# Mutating a nanobody against a YCII-related domain protein

The target was a YCII-related domain-containing protein from the Terrabacteria group, possibly a single domain of a larger chain. The nanobody's site spanned two helices, the adjoining loops and the edge of a strand.

Target sequence: MQFQRLSVVRLMTPDPRPPDGPDDDRIQAEHLAYLASLRDRGLIALNGPVRGGDTPGLRGLTVYTVDADEARALATADPAVRAGWFEVTVDTWWVPSVPVTLGDRADIDVG

Starting nanobody: QVQLVESGGGLVQPGGSLRLSCAASGFTLSSYIMSWVRQAPGEGFEWVSSIYRDGFTVDGDSAKGRFTTSRDDAKNTLYLQMSNLQPEDTGVYYCATRKPYYNSNGYESWGQGTQVTVSS

In silico complex, binder last:
């Protein structure tokens, strides 16, 4: 069986949670632009926010197309991580080399 | 034929500088993600840095603040400018191509490596 190794990065809220600040709107915009730039470079296979669940503090998942050391470097360069909004964890994910199809679930508009 | 040839290594004192080159033939460097990787004596490979198709670079922890990766598209050559070298930087330095996730059927090439030795 053949596998590809991808890097799974979790964005985790620190404990204690950092306070709201006057730069929050700018940091959010820079964070989203940074992720978009990584997608444009082919460095992100899949990403999105995490809402609810069993892992306290988990705010996002990003699947990188590079090995763990490089994925960690890319993730820690994220303006939101540099601003202290998130800490990162990196795991290597072995994915079978077969076609991948995301589900055909209805879209959800969160506003 | 795809070829990658590293050069510019040598013996240097601690605190010194070197510029490594990686000359590519048989393909266009700027069409690929390129990486510098090194191997110290008796150790595994360590990722040093990458340069992406648009020129964006990312550095590993060991390289931050000391090494600069660049590319000269006219010469089809990749560079690693190293400064403030320390004995821990001793090893064989390689350049390598990498394929994007969606085209994983592609070719991955390594050069033969160039030796960097940092010693008093």
């Amino acid at each position: 069986m053949q596998f590809q190794r991808l890097s799974v990065v979790r964005l985790m809220t620190p404990d204690p949670r950092p306070p709201d600040g006057p730069d929050d709107d700018r940091i959010q915009a820079e964070h989203l632009a940074y992720l978009a730039s990584l997608r444009d470079r082919g460095l992100i296979a899949l990403n999105g926010p995490v809402r609810g669940g069993d892992t306290p503090g988990l705010r996002g998942l990003t699947v990188y197309t590079v090995d763990a050391d490089e994925a960690r470097a890319l993730a820690t360069a994220d303006p939101a991580v540099r601003a202290g909004w998130f800490e990162v964890t990196v795991d290597t994910w072995w994915v079978p080399s077969v076609p991948v199809t995301l589900g055909d679930r209805a879209d959800i508009d969160v506003g | 034929q795809v070829q990658l040839v590293e050069s510019g290594g040598g013996l240097v004192q601690p605190g010194g500088s070197l510029r490594l080159s990686c000359a590519a033939s048989g393909f266009t460097l700027s069409s690929y993600i390129m990486s510098w990787v090194r191997q110290a004596p008796g150790e595994g490979f360590e990722w040093v840095s990458s340069i992406y198709r648009d020129g964006f670079t990312v550095d590993g922890d060991s390289a931050k603040g000391r090494f600069t990766t660049s590319r000269d598209d006219a010469k089809n050559t990749l560079y690693l400018q190293m400064s403030n070298l320390q004995p821990e930087d001793t090893g064989v330095y390689y350049c390598a191509t990498r394929k994007p996730y969606y085209n994983s059927n592609g070719y991955e090439s390594w050069g033969q490596g160039t030796q960097v030795t940092v010693s008093s």

Numbering runs sequentially along each chain, with no antibody scheme. All structures and effects here were predicted rather than measured, so real binding may differ.

In the starting model, CDR2 residues S50 and Y52 hydrogen-bonded to target E70, and R98 in CDR3 formed a salt bridge with it. Binder D54 and F56 met target R41, while V58 and framework W47 lay against the helix carrying target A73. Each mutant was compared with its parent, the best design up to that point.

## S50T and Y52F

The S50T/Y52F mutant had greatly diminished predicted binding. Both original side chains had hydrogen-bonded to target E70, and Y52 also rested on target L43. Phenylalanine lacks the hydroxyl, and threonine adds a methyl that can restrict how its own hydroxyl points. The mutant had no reliable docked position, plausibly because E70 was less well satisfied.

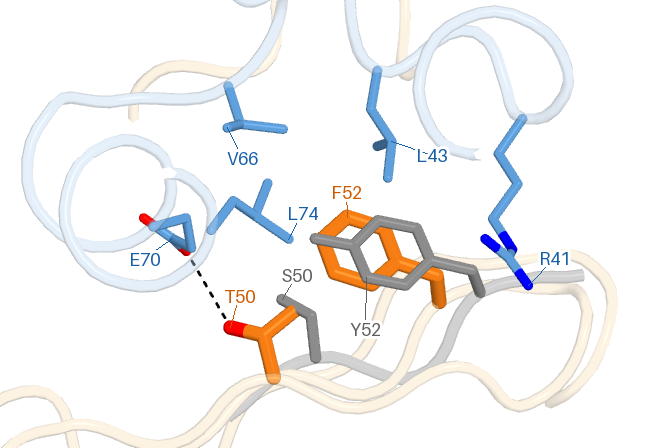
S50T and Y52F near target L43 and E70, with old side chains gray, new ones orange and target residues blue. The close-ups each come from a single predicted structure, whose polar contacts are dashed; the text counts only contacts that most of the models share.

## S50H and Y101L

S50H with Y101L was predicted to impair binding severely. Histidine put a ring where a small serine had bonded to target E70, and leucine replaced the CDR3 tyrosine lying against target T65. No dependable complex emerged. Crowding beside E70 seemed possible, but the two mutations could not be separated.

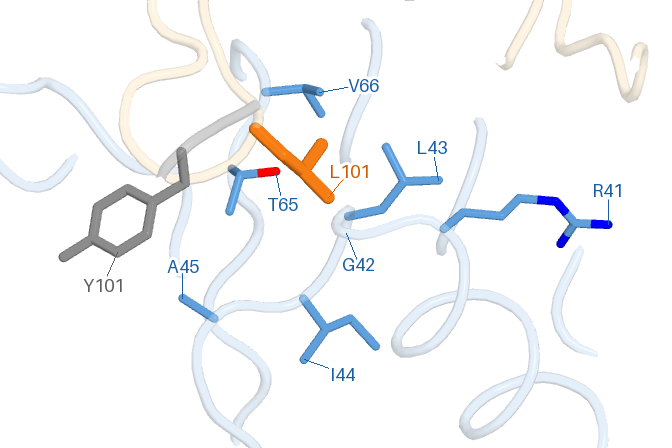
Y101L beside target G42, L43 and T65.

## I33V and Y52L

With I33V and Y52L, predicted binding weakened sharply. I33, in CDR1, had made no consistent contact, whereas Y52 had engaged target L43 and E70. The model could not settle on an interface. I suspected Y52L more, since leucine offers neither a flat ring nor a hydrogen bond donor.

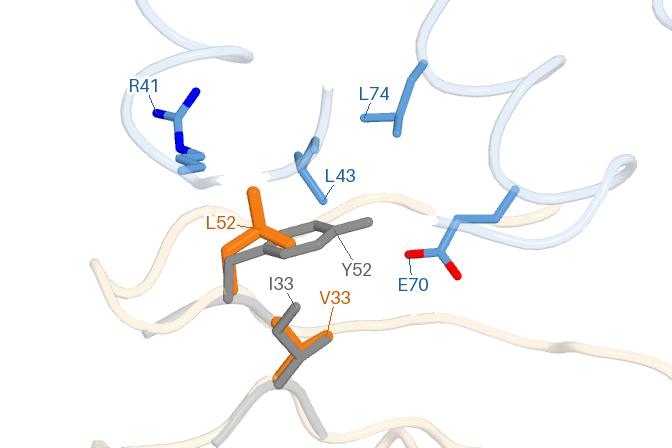
I33V and Y52L near target R41, L43 and E70.

## R53Q and F56Y

R53Q and F56Y left the nanobody a stronger binder in the prediction. In CDR2, R53 had lacked a stable contact, and Q53 now grazed target R41. Y56 lay against that arginine just as F56 had. Removing a positive charge near R41 may have helped, as may the added hydroxyl, but the contacts changed too little to say. This mutant became the parent.

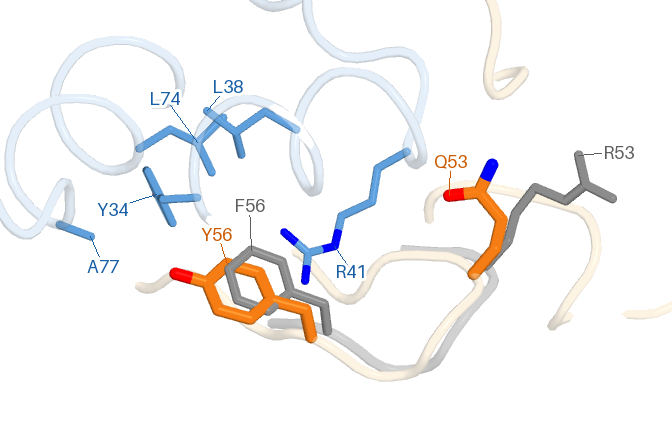
R53Q and F56Y near target Y34, R41 and L74.

## R98Y and S104N

The R98Y/S104N mutant was predicted to be a far worse binder than the parent. R98 had paired with target E70, while S104, further along CDR3, only brushed target T65. Tyrosine cannot replace that positive charge, which was the likelier reason that no convincing complex formed.

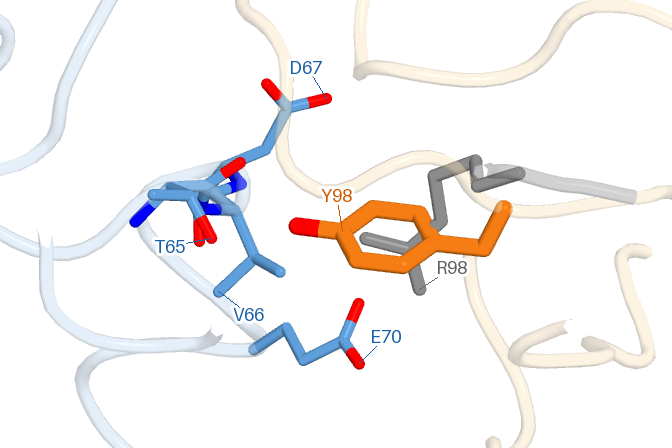
R98Y near target V66, D67 and E70.

## Y56G and R98H

For Y56G with R98H, modelled binding was heavily diminished, and the docking became uncertain. Glycine removed the ring that had covered target R41. Histidine, shorter than arginine and mostly neutral, was a poor candidate for the salt bridge to target E70. Either loss might have been enough.

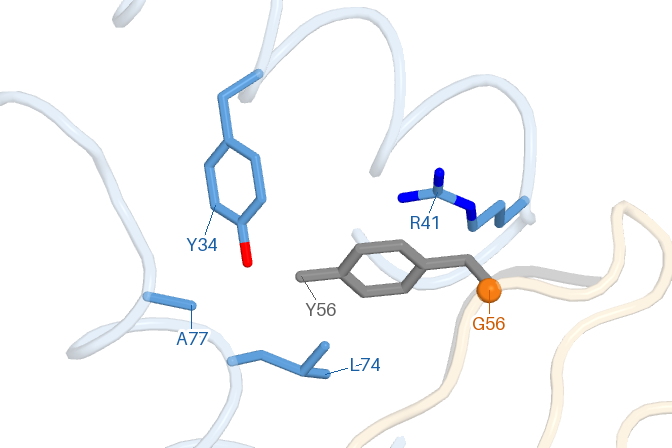
Y56G near target Y34, R41 and L74.

## R98M

R98M alone was predicted to impair binding badly. Methionine is long and flexible like arginine, but it cannot form a salt bridge with target E70, and the mutant found no credible binding position. This isolated the importance of R98 and suggested that its charged tip mattered more than its length.

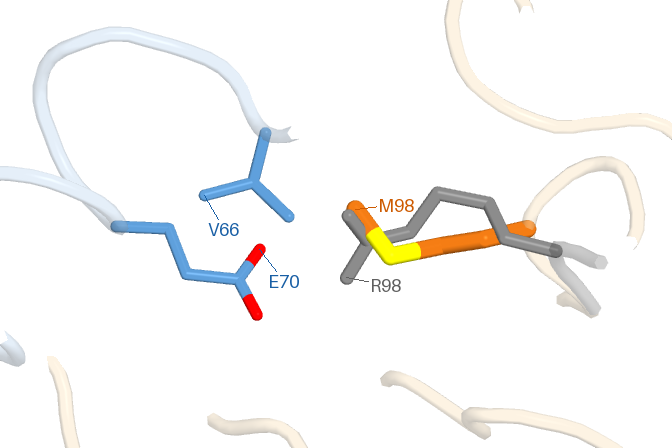
R98M beside target V66 and E70.

## S50N and S104T

With S50N and S104T, computed binding fell steeply. S50 had bonded to target E70, and S104 had made only glancing contact with target T65. Asparagine can donate hydrogen bonds too, yet no trustworthy interface remained. Together with the threonine and histidine mutants, this hinted that position 50 had room for little more than serine.

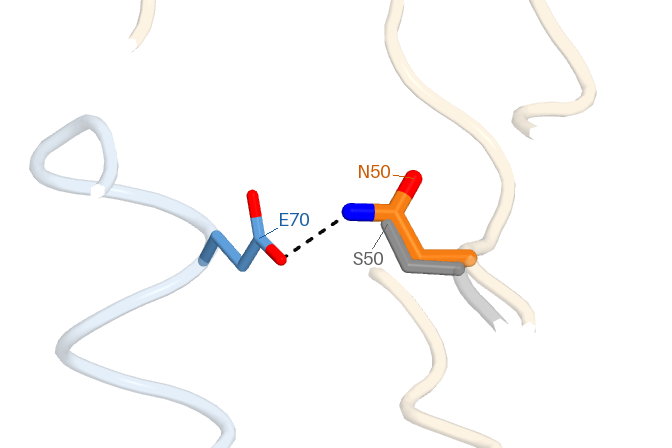
S50N next to target E70.

## D54E

D54E left the nanobody a much weaker predicted binder. In the parent, this CDR2 aspartate sat against target R41 and formed a salt bridge with it. Glutamate kept the charge and added just one methylene, yet the model no longer placed the nanobody with any certainty. The salt bridge, or the loop shape supporting it, apparently depended on the shorter side chain.

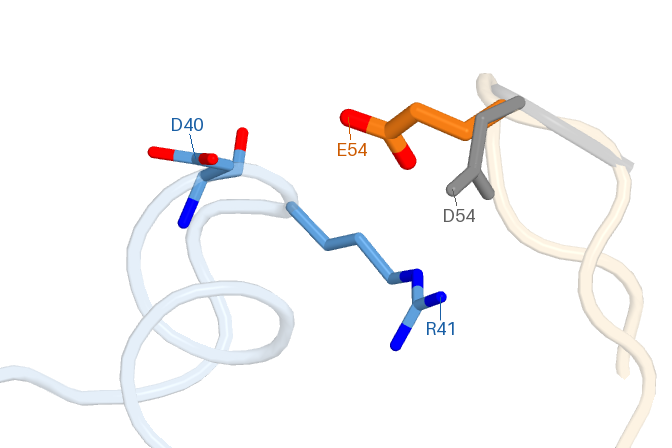
D54E beside target D40 and R41.

## Y101G and Y102Q

The Y101G/Y102Q mutant was a better predicted binder than the parent. By this stage both CDR3 tyrosines only skimmed the target, Y101 at G42 and Y102 at G42 and T65. Afterwards, G101 made a backbone-to-backbone hydrogen bond with target G42, and Q102 still brushed T65. Binder Q53 also gained a hydrogen bond to the backbone of target R41. Shedding bulk may have let the loops sit closer. Both mutations were carried forward.

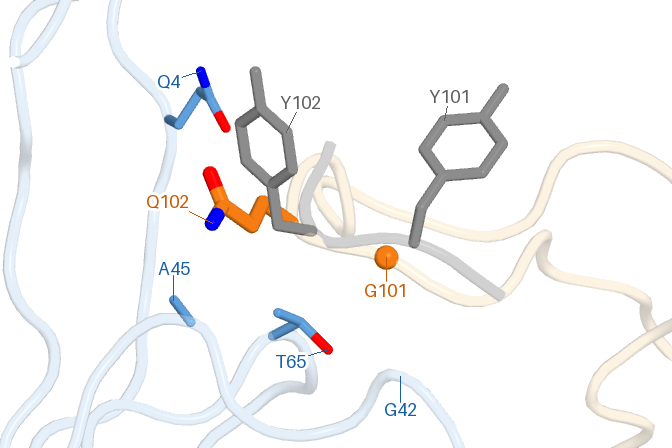
Y101G and Y102Q near target Q4, G42 and T65.

## Y56D and G101H

Y56D with G101H diminished predicted binding, although the new contacts looked attractive. D56 stayed against target R41 and added a salt bridge, while H101 kept the backbone bond to target G42 and also leaned on that residue. However, binder D54 lost its packing against R41. Two nearby aspartates may have competed for one arginine, or the ring at 56 may have been worth more than a charge.

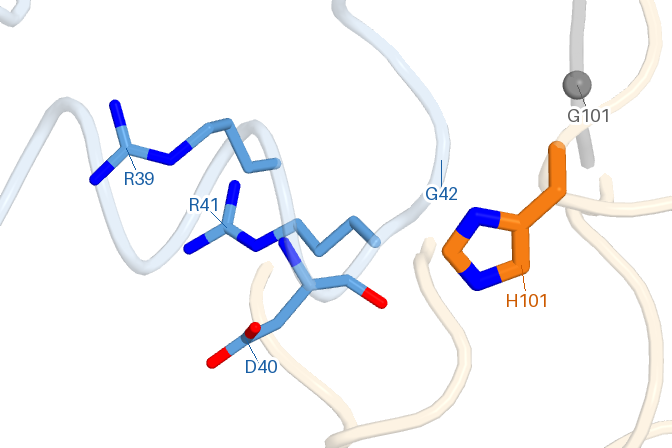
G101H near target D40, R41 and G42.

## G101Y

G101Y did not appreciably move predicted binding. The restored tyrosine kept the backbone bond to target G42, packed against it and added a hydrogen bond to the backbone of target D40, all for no clear gain. Since tyrosine served as well as glycine here, the earlier improvement probably owed more to Y102Q. The parent kept G101.

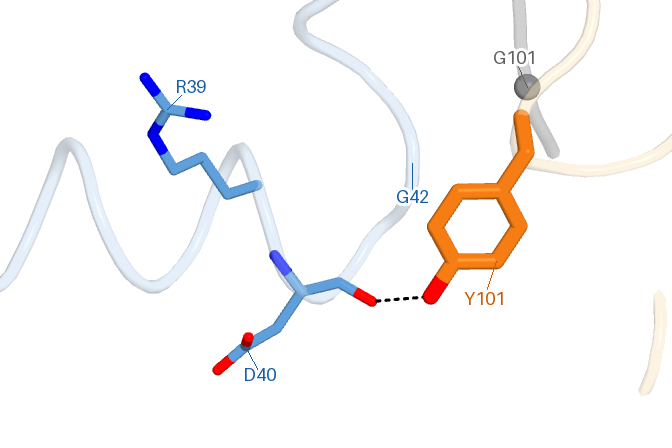
G101Y near target R39, D40 and G42.

## S50V and R98M

With S50V and R98M, predicted binding dropped drastically, leaving no well-defined complex. Hydrophobic side chains had replaced both a hydrogen bond and the salt bridge to target E70. R98M had already been very damaging alone, so this said little about valine itself.

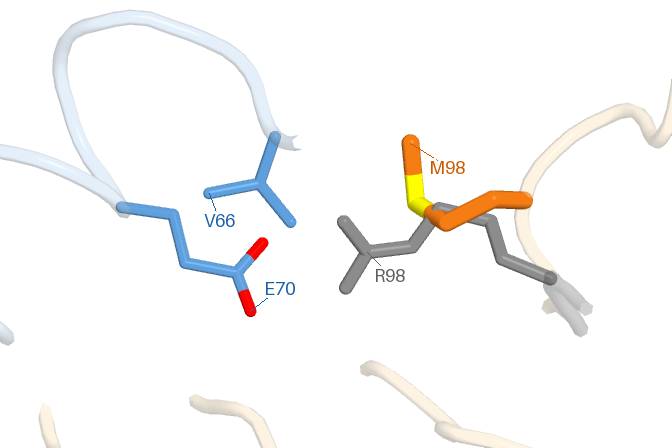
R98M shown with target V66 and E70.

## I33Y

I33Y made the nanobody a stronger predicted binder. The CDR1 isoleucine had only just reached target R41, L43 and E70. Tyrosine packed against R41 and L43 and hydrogen-bonded to the target backbone at R41, G42 and L43. Its length and polar tip seemed well suited to this loop's available peptide groups. Binder Q53 and G101 lost their hydrogen bonds to the same loop, but the trade was favorable, and this mutant became the parent.

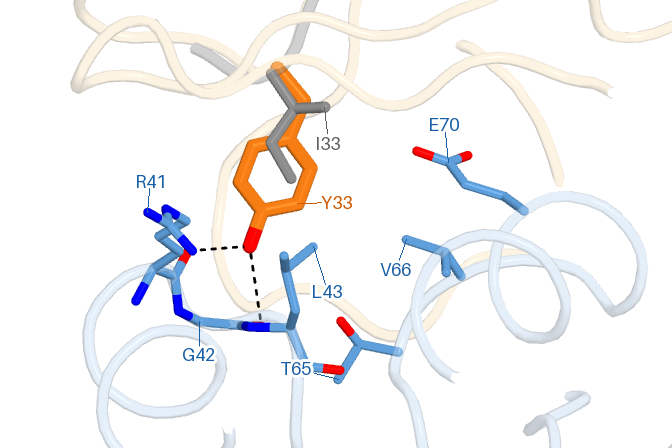
I33Y beside target R41, G42 and L43.

## Y56R

The Y56R mutant was predicted to bind far worse than the parent. Y56 had been lying on target R41 and, by now, also hydrogen-bonding to target Y34. Arginine removed the ring and brought a positive charge up to R41. Repulsion and lost packing could both explain why no stable arrangement was found.

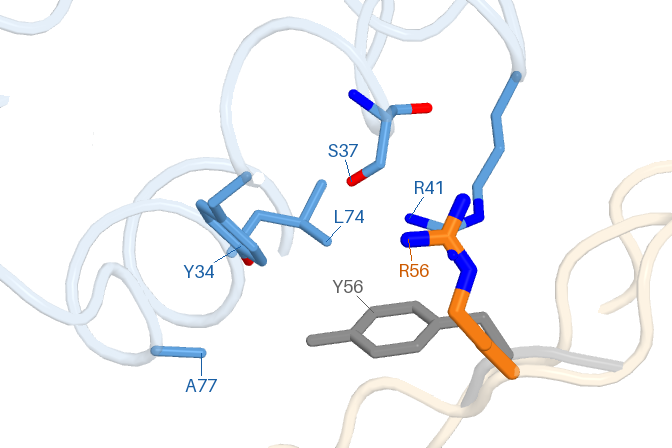
Y56R near target Y34, S37 and R41.

## Y52W and D54W

For Y52W with D54W, expected binding was greatly diminished. Y52 had nestled among target R41, L43 and L74 while bonding to E70, and D54 had supplied the salt bridge to R41. The tryptophans removed the hydroxyl and the charge, and probably overcrowded the site. The model offered no believable complex.

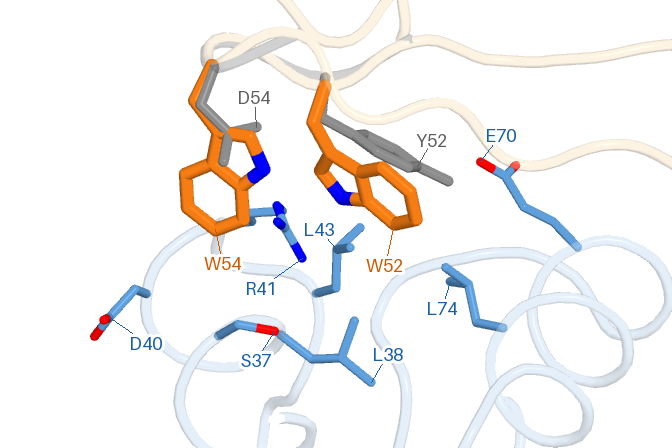
Y52W and D54W near target R41, L43, E70 and L74.

## V58N and D59Y

V58N with D59Y impaired predicted binding. In CDR2, V58 had covered target A73 and L74. Asparagine kept the L74 contact and hydrogen-bonded to the backbone of target E70, but gave up A73, and binder Y52 lost its packing on L74. Position 59 merely grazed A73 with either residue. The new polar contact probably did not repay the lost hydrophobic fit, though D59Y may have contributed.

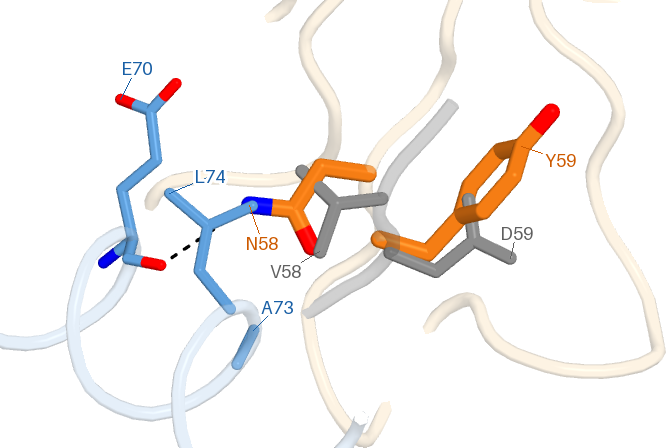
V58N and D59Y near target E70, A73 and L74.

## The final design

The best design carried I33Y, R53Q, F56Y, Y101G and Y102Q. It was predicted to bind far better than the starting nanobody, with a confidently modelled interface.

Final sequence: QVQLVESGGGLVQPGGSLRLSCAASGFTLSSYYMSWVRQAPGEGFEWVSSIYQDGYTVDGDSAKGRFTTSRDDAKNTLYLQMSNLQPEDTGVYYCATRKPGQNSNGYESWGQGTQVTVSS

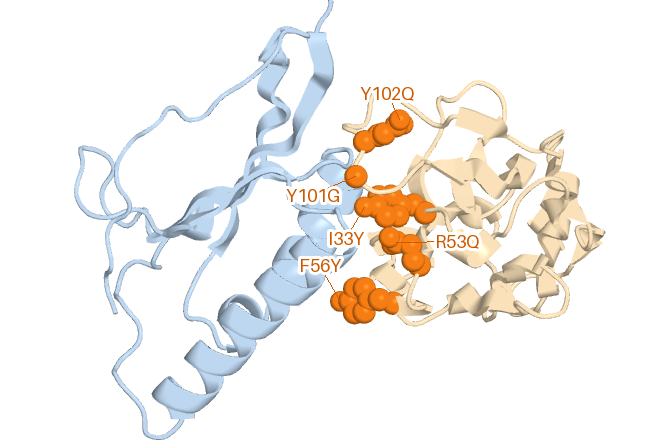
The final complex, with the target pale blue, the nanobody pale orange and the side chains that differ from the start as orange spheres.

## What this target wants from a binder

The predictions favored an interface built around two charged target residues, E70 and R41. E70 took a salt bridge from binder R98 and hydrogen bonds from the small S50 and the aromatic Y52. Every mutant altering one of these fared far worse, although only R98 was tested alone.

Target R41 was best served by a short acid at binder position 54 and an aromatic ring at 56, where tyrosine also reached target Y34. Tyrosine at binder position 33 added packing and backbone hydrogen bonds along the target's R41 to L43 loop.

Hydrophobic side chains suited the helix, with binder W47 against target D69, E70 and A73, and V58 over A73 and L74. In CDR3, binder N103 and S104 rested on target L6 and V66, and N105 bonded to the backbone of target R5. Binder position 101 accepted glycine or tyrosine, while 102 appeared to prefer glutamine to tyrosine.

The predictions argued against stripping polar partners from E70, lengthening the acid at binder position 54 or putting arginine at 56. They also warned against trading a good hydrophobic or aromatic fit for an extra polar contact.